# Nanobody substitutions against a Cytophagales toxin

The target is a toxin from Cytophagales.

Target sequence: MVLYQLSPAAEEDLIAIWLYLAENASEQVADNIIDELSDACQHLAQNPLTGRNRNELRKDLRSFPVSSYLIFYDIIALNHIVVRRVLHQRRDVNTILEG

Starting nanobody, numbered sequentially: QVQLQESGGGLVQAGGSLRLSCAASGRLSSGVVFGWYRQAPGKERELVATINGDGDAIYADSVRGRFTIARDNAKNTVYLQMNSLNPEDTAVYYCNANGFNYRKREYSNYWGQGTQVTVSS

Predicted structure:
Amino acid sequence: MVLYQLSPAAEEDLIAIWLYLAENASEQVADNIIDELSDACQHLAQNPLTGRNRNELRKDLRSFPVSSYLIFYDIIALNHIVVRRVLHQRRDVNTILEG
Amino acid sequence: QVQLQESGGGLVQAGGSLRLSCAASGRLSSGVVFGWYRQAPGKERELVATINGDGDAIYADSVRGRFTIARDNAKNTVYLQMNSLNPEDTAVYYCNANGFNYRKREYSNYWGQGTQVTVSS
């Protein structure tokens, strides 16, 4: 019994990632990357301590890398996470994650 | 190939204590997350406690304050100290090691064979 939820911002992030990859590579590449991100979210819900602690960005925030992206998430409870953002690893995450 | 071996189970009176150990043989990355799970007869396996390489730990509500998970990275061993045991804690306890190898880009997931804990009232 594992739960993960996507914040509205994380949902928008995934849509933007798909659109970018579909336009600049292919729909197949876009679908594959979204599948990898979804599989990782499921893994993180089951094993929430897998991601590294990112207290320097926001208290109790964690991140986990998938391909060129970082999944940022909070642990809500045992087997329950909320994915806050999914961002390209080369972006300025400090500015994006203001909160 | 990684193998996990639990030990320390047994029969104990209600209110008593046990310490479970799980020794990993083989090579594990420091990013591995250990967990203790338990399964009572007729019930689904449930997570009891989990700990990462940095010592961050999460506990199920039913055991918080009574159980403590600890990790010895030098010995590749994880422990579960179980205090104030009650009959509801009776189950087979399983060790789990789980992680992502960034170098190989591979998930890993290993389970032990389990050790029986029986708490008599």
């Amino acid at each position: 019994m594992v739960l993960y939820q996507l914040s509205p911002a994380a949902e928008e992030d995934l849509i933007a990632i798909w659109l970018y990859l579909a336009e600049n590579a292919s729909e197949q590449v876009a679908d594959n990357i979204i599948d990898e991100l979804s599989d990782a979210c499921q893994h993180l819900a089951q094993n929430p301590l897998t991601g590294r602690n990112r207290n320097e960005l926001r208290k109790d925030l964690r991140s986990f890398p998938v391909s060129s992206y970082l999944i940022f998430y909070d642990i809500i409870a045992l087997n329950h996470i909320v994915v806050r953002r999914v961002l390209h690893q080369r972006r300025d995450v400090n500015t994006i994650l203001e909160g | 190939q990684v193998q996990l071996q639990e030990s320390g189970g047994g029969l104990v009176q209600a209110g008593g204590s046990l310490r479970l150990s799980c020794a990993a043989s083989g090579r594990l990355s420091s990013g591995v997350v250990f967990g203790w799970y338990r399964q009572a007869p007729g019930k689904e396996r449930e997570l009891v406690a989990t700990i990462n390489g940095d010592g961050d730990a999460i506990y199920a509500d039913s055991v918080r304050g009574r159980f403590t998970i600890a990790r010895d990275n030098a010995k590749n061993t994880v422990y579960l100290q179980m205090n104030s045991l009650n009959p509801e804690d009776t189950a087979v306890y399983y060790c789990n090691a789980n992680g992502f190898n960034y170098r190989k880009r591979e998930y890993s997931n290993y389970w032990g064979q389990g050790t029986q804990v029986t708490v008599s009232s």

All structures and binding effects here come from computational predictions of the complex, not from measurements.

## Asparagine 52 to valine and tyrosine 107 to aspartate

The predicted effect of this pair is negative. In the starting nanobody, Asn52 in CDR2 rests against target Leu49, and Tyr107 in CDR3 against target His43. The mutant cannot be placed reliably on the toxin. Losing a polar amide or trading an aromatic ring for a charge could each be responsible, and neither substitution is kept.

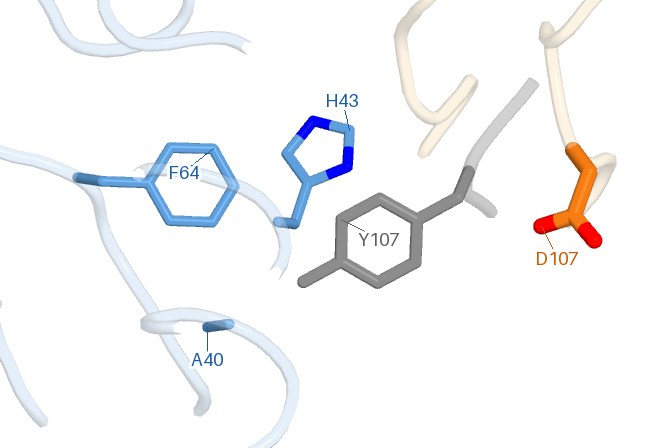
Tyrosine 107 to aspartate, overlaid on the earlier pose near target Ala40, His43 and Phe64, with the old side chain gray, the new one orange and target residues blue. Dashes in these pictures mark polar contacts in a single prediction; the text counts only contacts that most of the models share.

## Tyrosine 107 to tryptophan

This substitution is expected to enhance affinity. Where tyrosine meets only target His43, tryptophan also reaches target Ala40, Thr50 and Phe64. The broader indole ring probably covers more of this largely nonpolar patch. The mutant becomes the working design.

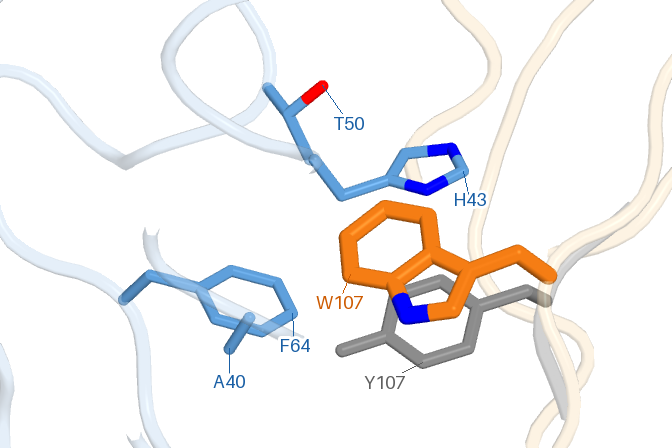
Tyrosine 107 to tryptophan, with target Ala40, His43, Thr50 and Phe64.

## Valine 33 to isoleucine

Here the predicted effect is strongly negative. Val33 in CDR1 sits against target Leu49 and Thr50, and with isoleucine there is no dependable binding pose. Both side chains are hydrophobic and branched, which suggests that there is no room for the extra carbon. Val33 stays.

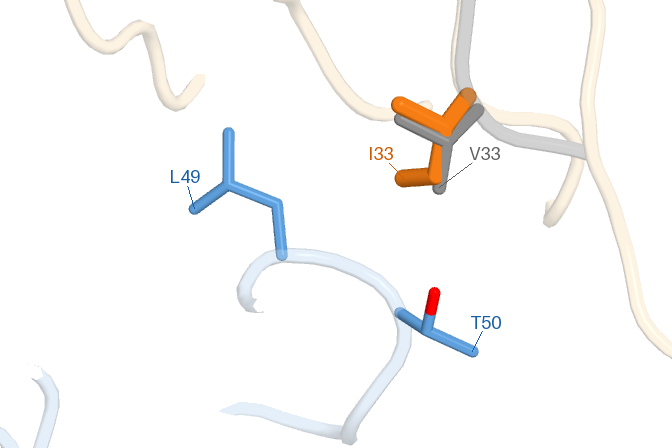
Valine 33 to isoleucine, with target Leu49 and Thr50.

## Threonine 50 to tyrosine

This mutant is expected to reduce affinity sharply. The nanobody's Thr50, in CDR2, lies against target Leu49, while the tyrosine version has no trustworthy placement. A large ring may crowd a spot that suits a small side chain, and threonine is retained.

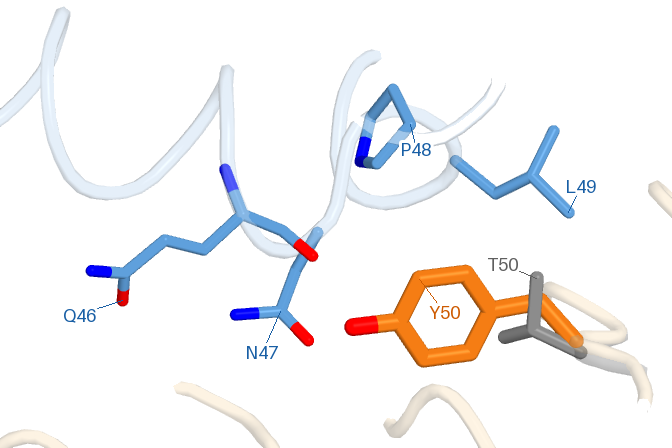
Nanobody threonine 50 to tyrosine, overlaid on the earlier pose near target Gln46, Asn47, Pro48 and Leu49.

## Isoleucine 58 to leucine

The predicted effect is positive. Both side chains at this CDR2 position nestle against target Leu49, Ile75 and Leu78, so the gain does not come from new partners. Leucine branches farther from the backbone and may fit this hydrophobic cluster more comfortably. Leu58 joins Trp107 in the working design.

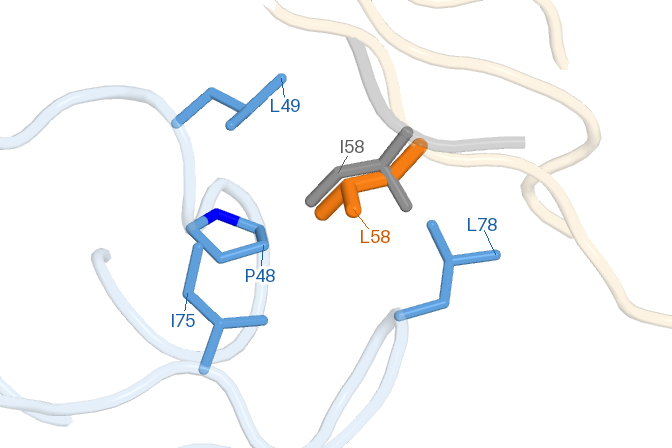
Isoleucine 58 to leucine, with target Pro48, Leu49, Ile75 and Leu78.

## Aspartate 56 to glutamine and asparagine 96 to histidine

Together these are expected to reduce affinity greatly. Asp56 in CDR2 contacts target Leu49 and forms a salt bridge with target Arg62, whereas glutamine offers only a hydrogen bond to that arginine. Position 96 in CDR3 just grazes target Asn47 with either side chain. The lost charge pairing is a plausible cause, though histidine may contribute. Both substitutions are dropped.

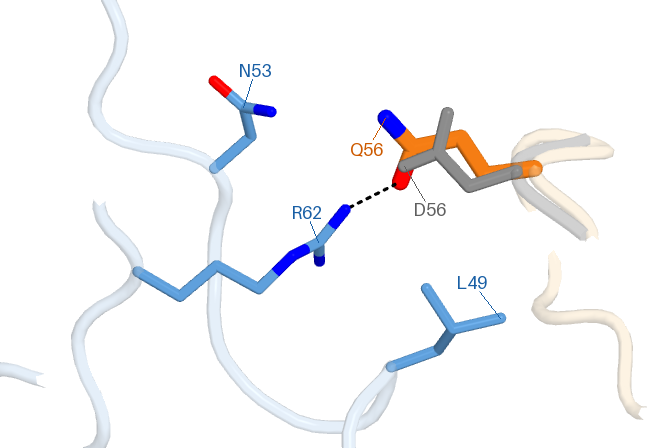
Aspartate 56 to glutamine, with target Leu49, Asn53 and Arg62.

## Phenylalanine 100 to tyrosine and tyrosine 102 to phenylalanine

This exchange in CDR3 has a positive predicted effect. Nanobody residue 100 lies against target Phe64 before and after. Tyr102 only brushes target Phe64 and Pro65 in the working design, but Phe102 settles against both. A ring without a hydroxyl may suit that nonpolar surface better, although the benefit cannot be assigned to either substitution alone. Both are carried forward.

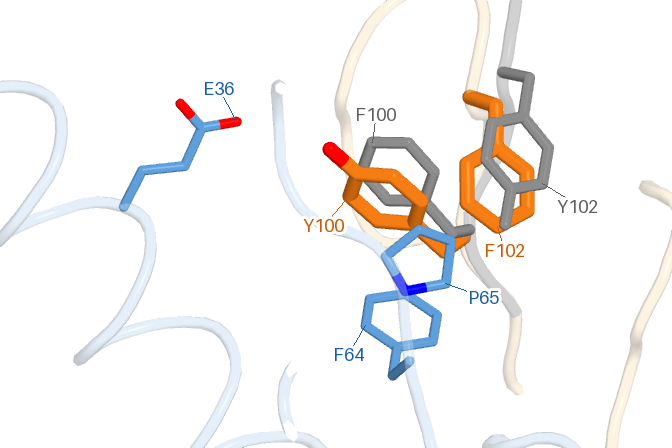
Phenylalanine 100 to tyrosine and tyrosine 102 to phenylalanine, with target Glu36, Phe64 and Pro65.

## Threonine 50 to tyrosine in the updated design

The predicted effect is again strongly negative. This time the nanobody's Tyr50 can be modelled: it hydrogen bonds to the backbone of target Gln46 and leans on target Gln46, Asn47 and Pro48. However, threonine's contact with target Leu49 is gone. The new contacts evidently do not compensate, perhaps because the bulky ring disturbs the fit around that leucine. Threonine stays.

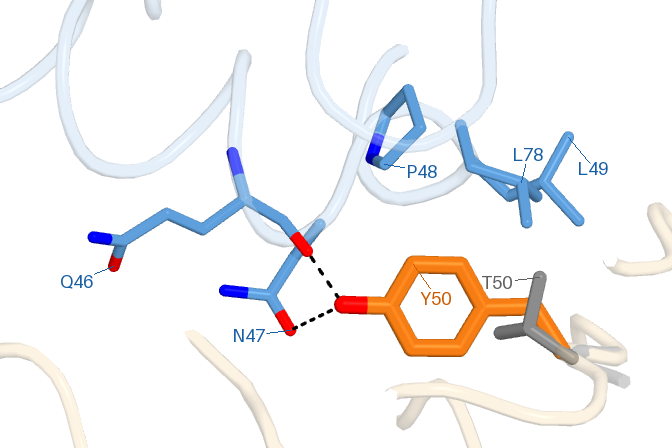
Nanobody threonine 50 to tyrosine, with target Gln46, Asn47, Pro48, Leu49 and Leu78.

## Alanine 57 to threonine

Predicted affinity is essentially unchanged. Either side chain at this CDR2 position makes only glancing contact with target Leu49, so the added bulk and hydroxyl seem to have little to act on. The working design keeps alanine.

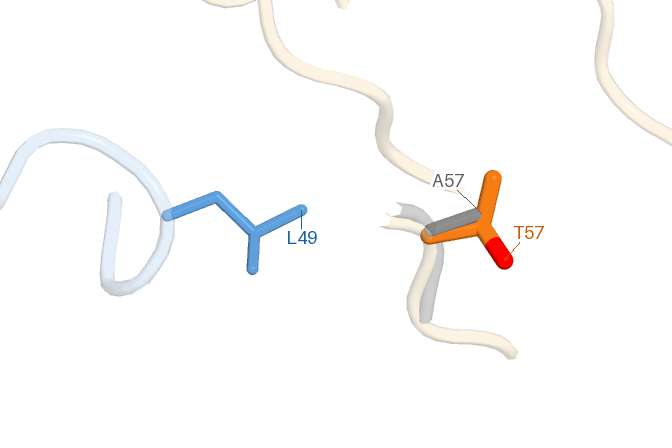
Alanine 57 to threonine, with target Leu49.

## Threonine 50 to valine and tyrosine 100 to alanine

A large drop in affinity is expected from this pair. In the working design, nanobody Thr50 touches target Leu49 and Tyr100 touches target Phe64, but the mutant finds no convincing pose. Valine preserves threonine's shape without its hydroxyl, and alanine removes a whole aromatic ring. Either loss could matter, and neither substitution is adopted.

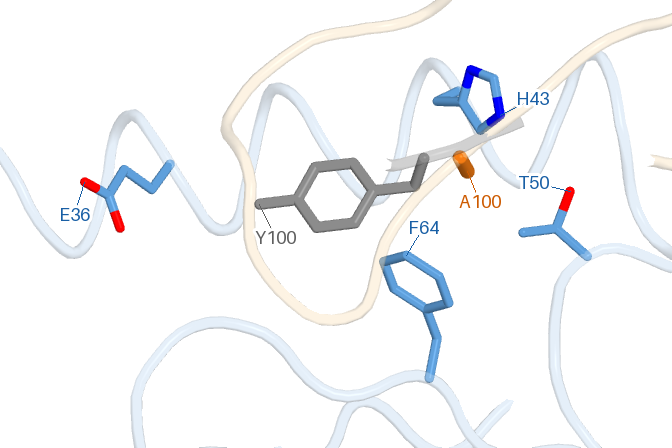
Tyrosine 100 to alanine, with target Glu36, His43, Thr50 and Phe64.

## Glycine 31 to asparagine

The predicted effect is neutral. This CDR1 position has no consistent contact with the toxin as glycine or as asparagine, which probably explains the indifference. Gly31 remains.

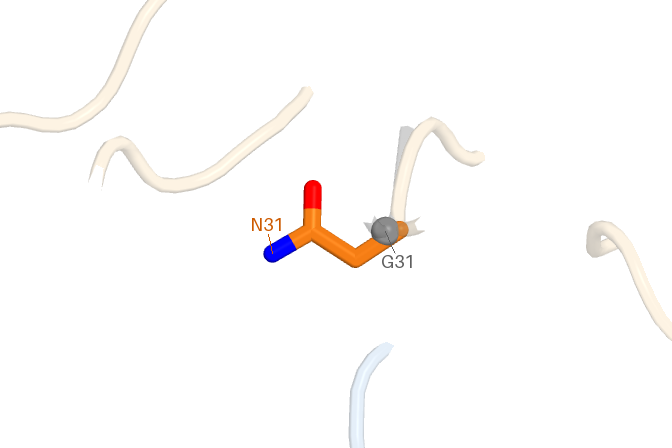
Glycine 31 to asparagine, with no target residue close enough to show.

## Arginine 105 to lysine

This substitution is expected to leave affinity about where it is. Arg105 in CDR3 forms a salt bridge with target Glu36, while lysine keeps the positive charge but only just reaches the glutamate. That particular bridge may therefore add little. Arginine is retained.

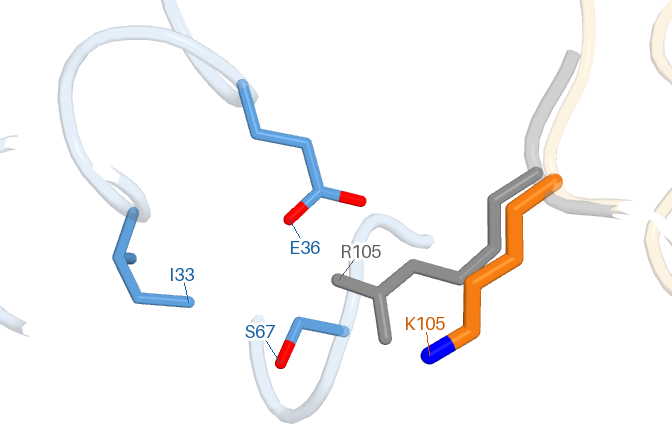
Arginine 105 to lysine, with target Ile33, Glu36 and Ser67.

## Leucine 58 to valine and tyrosine 100 to phenylalanine

For this mutant the predicted effect is strongly negative. Leu58 normally meets target Leu49, Ile75 and Leu78, and Tyr100 meets target Phe64, but with both replaced the pose becomes uncertain. Earlier working designs tolerate Phe100, so suspicion falls on valine being too short for the hydrophobic cluster, although it is not tested alone. The pair is discarded.

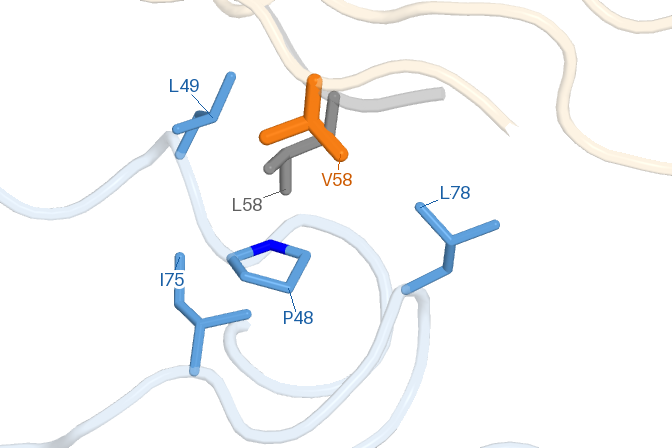
Leucine 58 to valine, with target Pro48, Leu49, Ile75 and Leu78.

## Valine 32 to serine

No appreciable change in affinity is predicted. Unlike its neighbor Val33, this CDR1 residue has no steady contact with the toxin, and serine gains none. The working design keeps Val32.

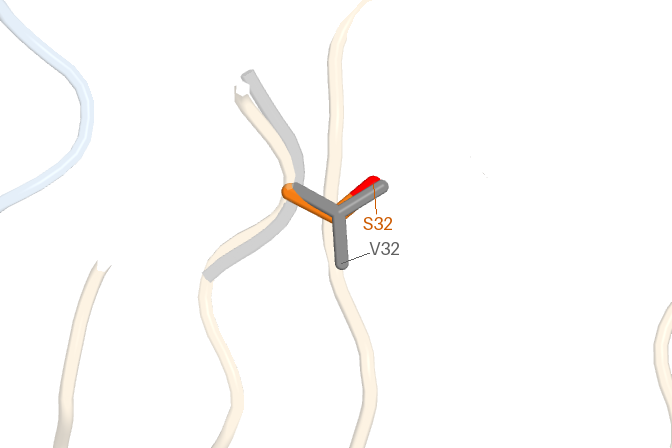
Valine 32 to serine, with no target residue close enough to show.

## Threonine 50 to aspartate and tyrosine 100 to tryptophan

These substitutions are expected to reduce affinity substantially. The nanobody's Asp50 hardly reaches target Leu49, which threonine contacts well. Trp100 keeps tyrosine's contact with target Phe64, but nanobody Phe102 loses its own hold on that residue. A charge beside a hydrophobic side chain may be costly, and the larger ring may displace Phe102. Their effects cannot be separated, and neither is kept.

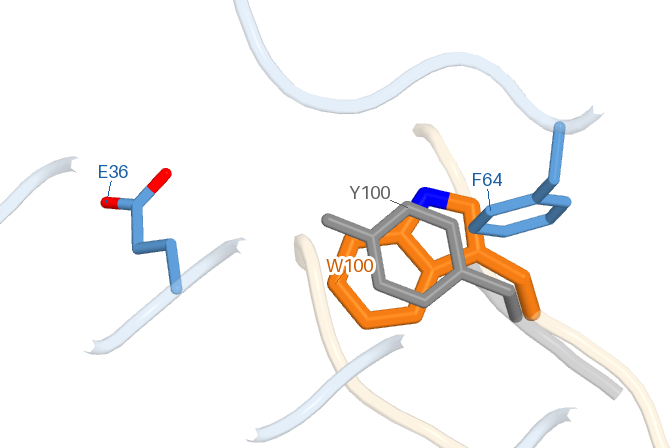
Tyrosine 100 to tryptophan, with target Glu36 and Phe64.

## Tyrosine 100 to valine

The predicted effect is strongly negative. Valine still touches target Phe64, as tyrosine does, but nanobody Phe102 loses contact with target Pro65. This suggests that the ring at position 100 both covers Phe64 and helps position the neighboring part of CDR3. Tyr100 stays.

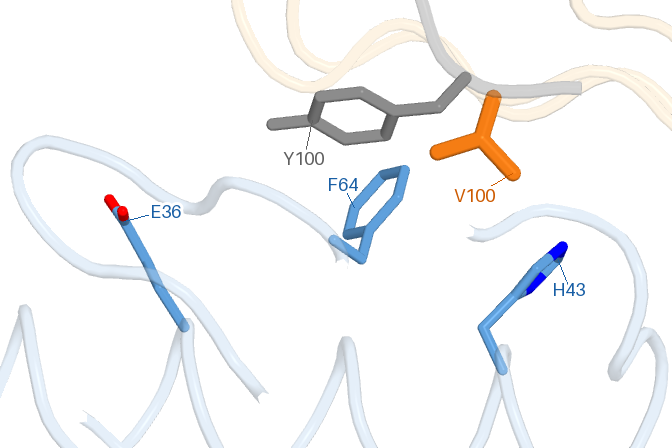
Tyrosine 100 to valine, with target Glu36, His43 and Phe64.

## The final design and what the toxin favors

The best design carries isoleucine 58 to leucine, phenylalanine 100 to tyrosine, tyrosine 102 to phenylalanine and tyrosine 107 to tryptophan. It is predicted to bind far better than the starting nanobody, with moderate confidence in the modelled interface.

Final sequence: QVQLQESGGGLVQAGGSLRLSCAASGRLSSGVVFGWYRQAPGKERELVATINGDGDALYADSVRGRFTIARDNAKNTVYLQMNSLNPEDTAVYYCNANGYNFRKREWSNYWGQGTQVTVSS

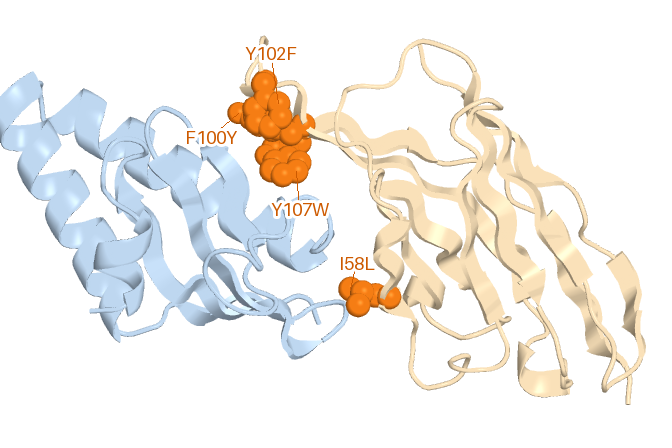
The final complex, with the target pale blue, the nanobody pale orange and side chains that differ from the start shown as orange spheres.

The predictions favor a close fit around target Leu49. Nanobody Val33 and Thr50 appear to need compact side chains, and Asn52 contacts that leucine and hydrogen bonds to its backbone in the final model. Leucine is the preferred residue tested at nanobody position 58, facing target Leu49, Ile75 and Leu78, with framework Leu47 also touching target Leu78.

Around target Phe64, the predictions favor aromatic CDR3 residues: Tyr100 together with Phe102, which also covers target Pro65, and Trp107, which extends to target Ala40, His43 and Thr50. Among polar contacts, Asp56 opposite target Arg62 looks worth preserving, and Asn98 hydrogen bonds to target Asn47 in both the starting and final models, though it is never varied. Nanobody positions 31, 32, 57 and 105 tolerate the substitutions tried without gaining from them.

The clearest things to avoid are extra bulk at nanobody positions 33 and 50 and replacing the ring at 100 with a small side chain. Shortening residue 58, neutralizing Asp56 and placing aspartate at 50 or 107 also look unfavorable, but that evidence comes only from paired substitutions.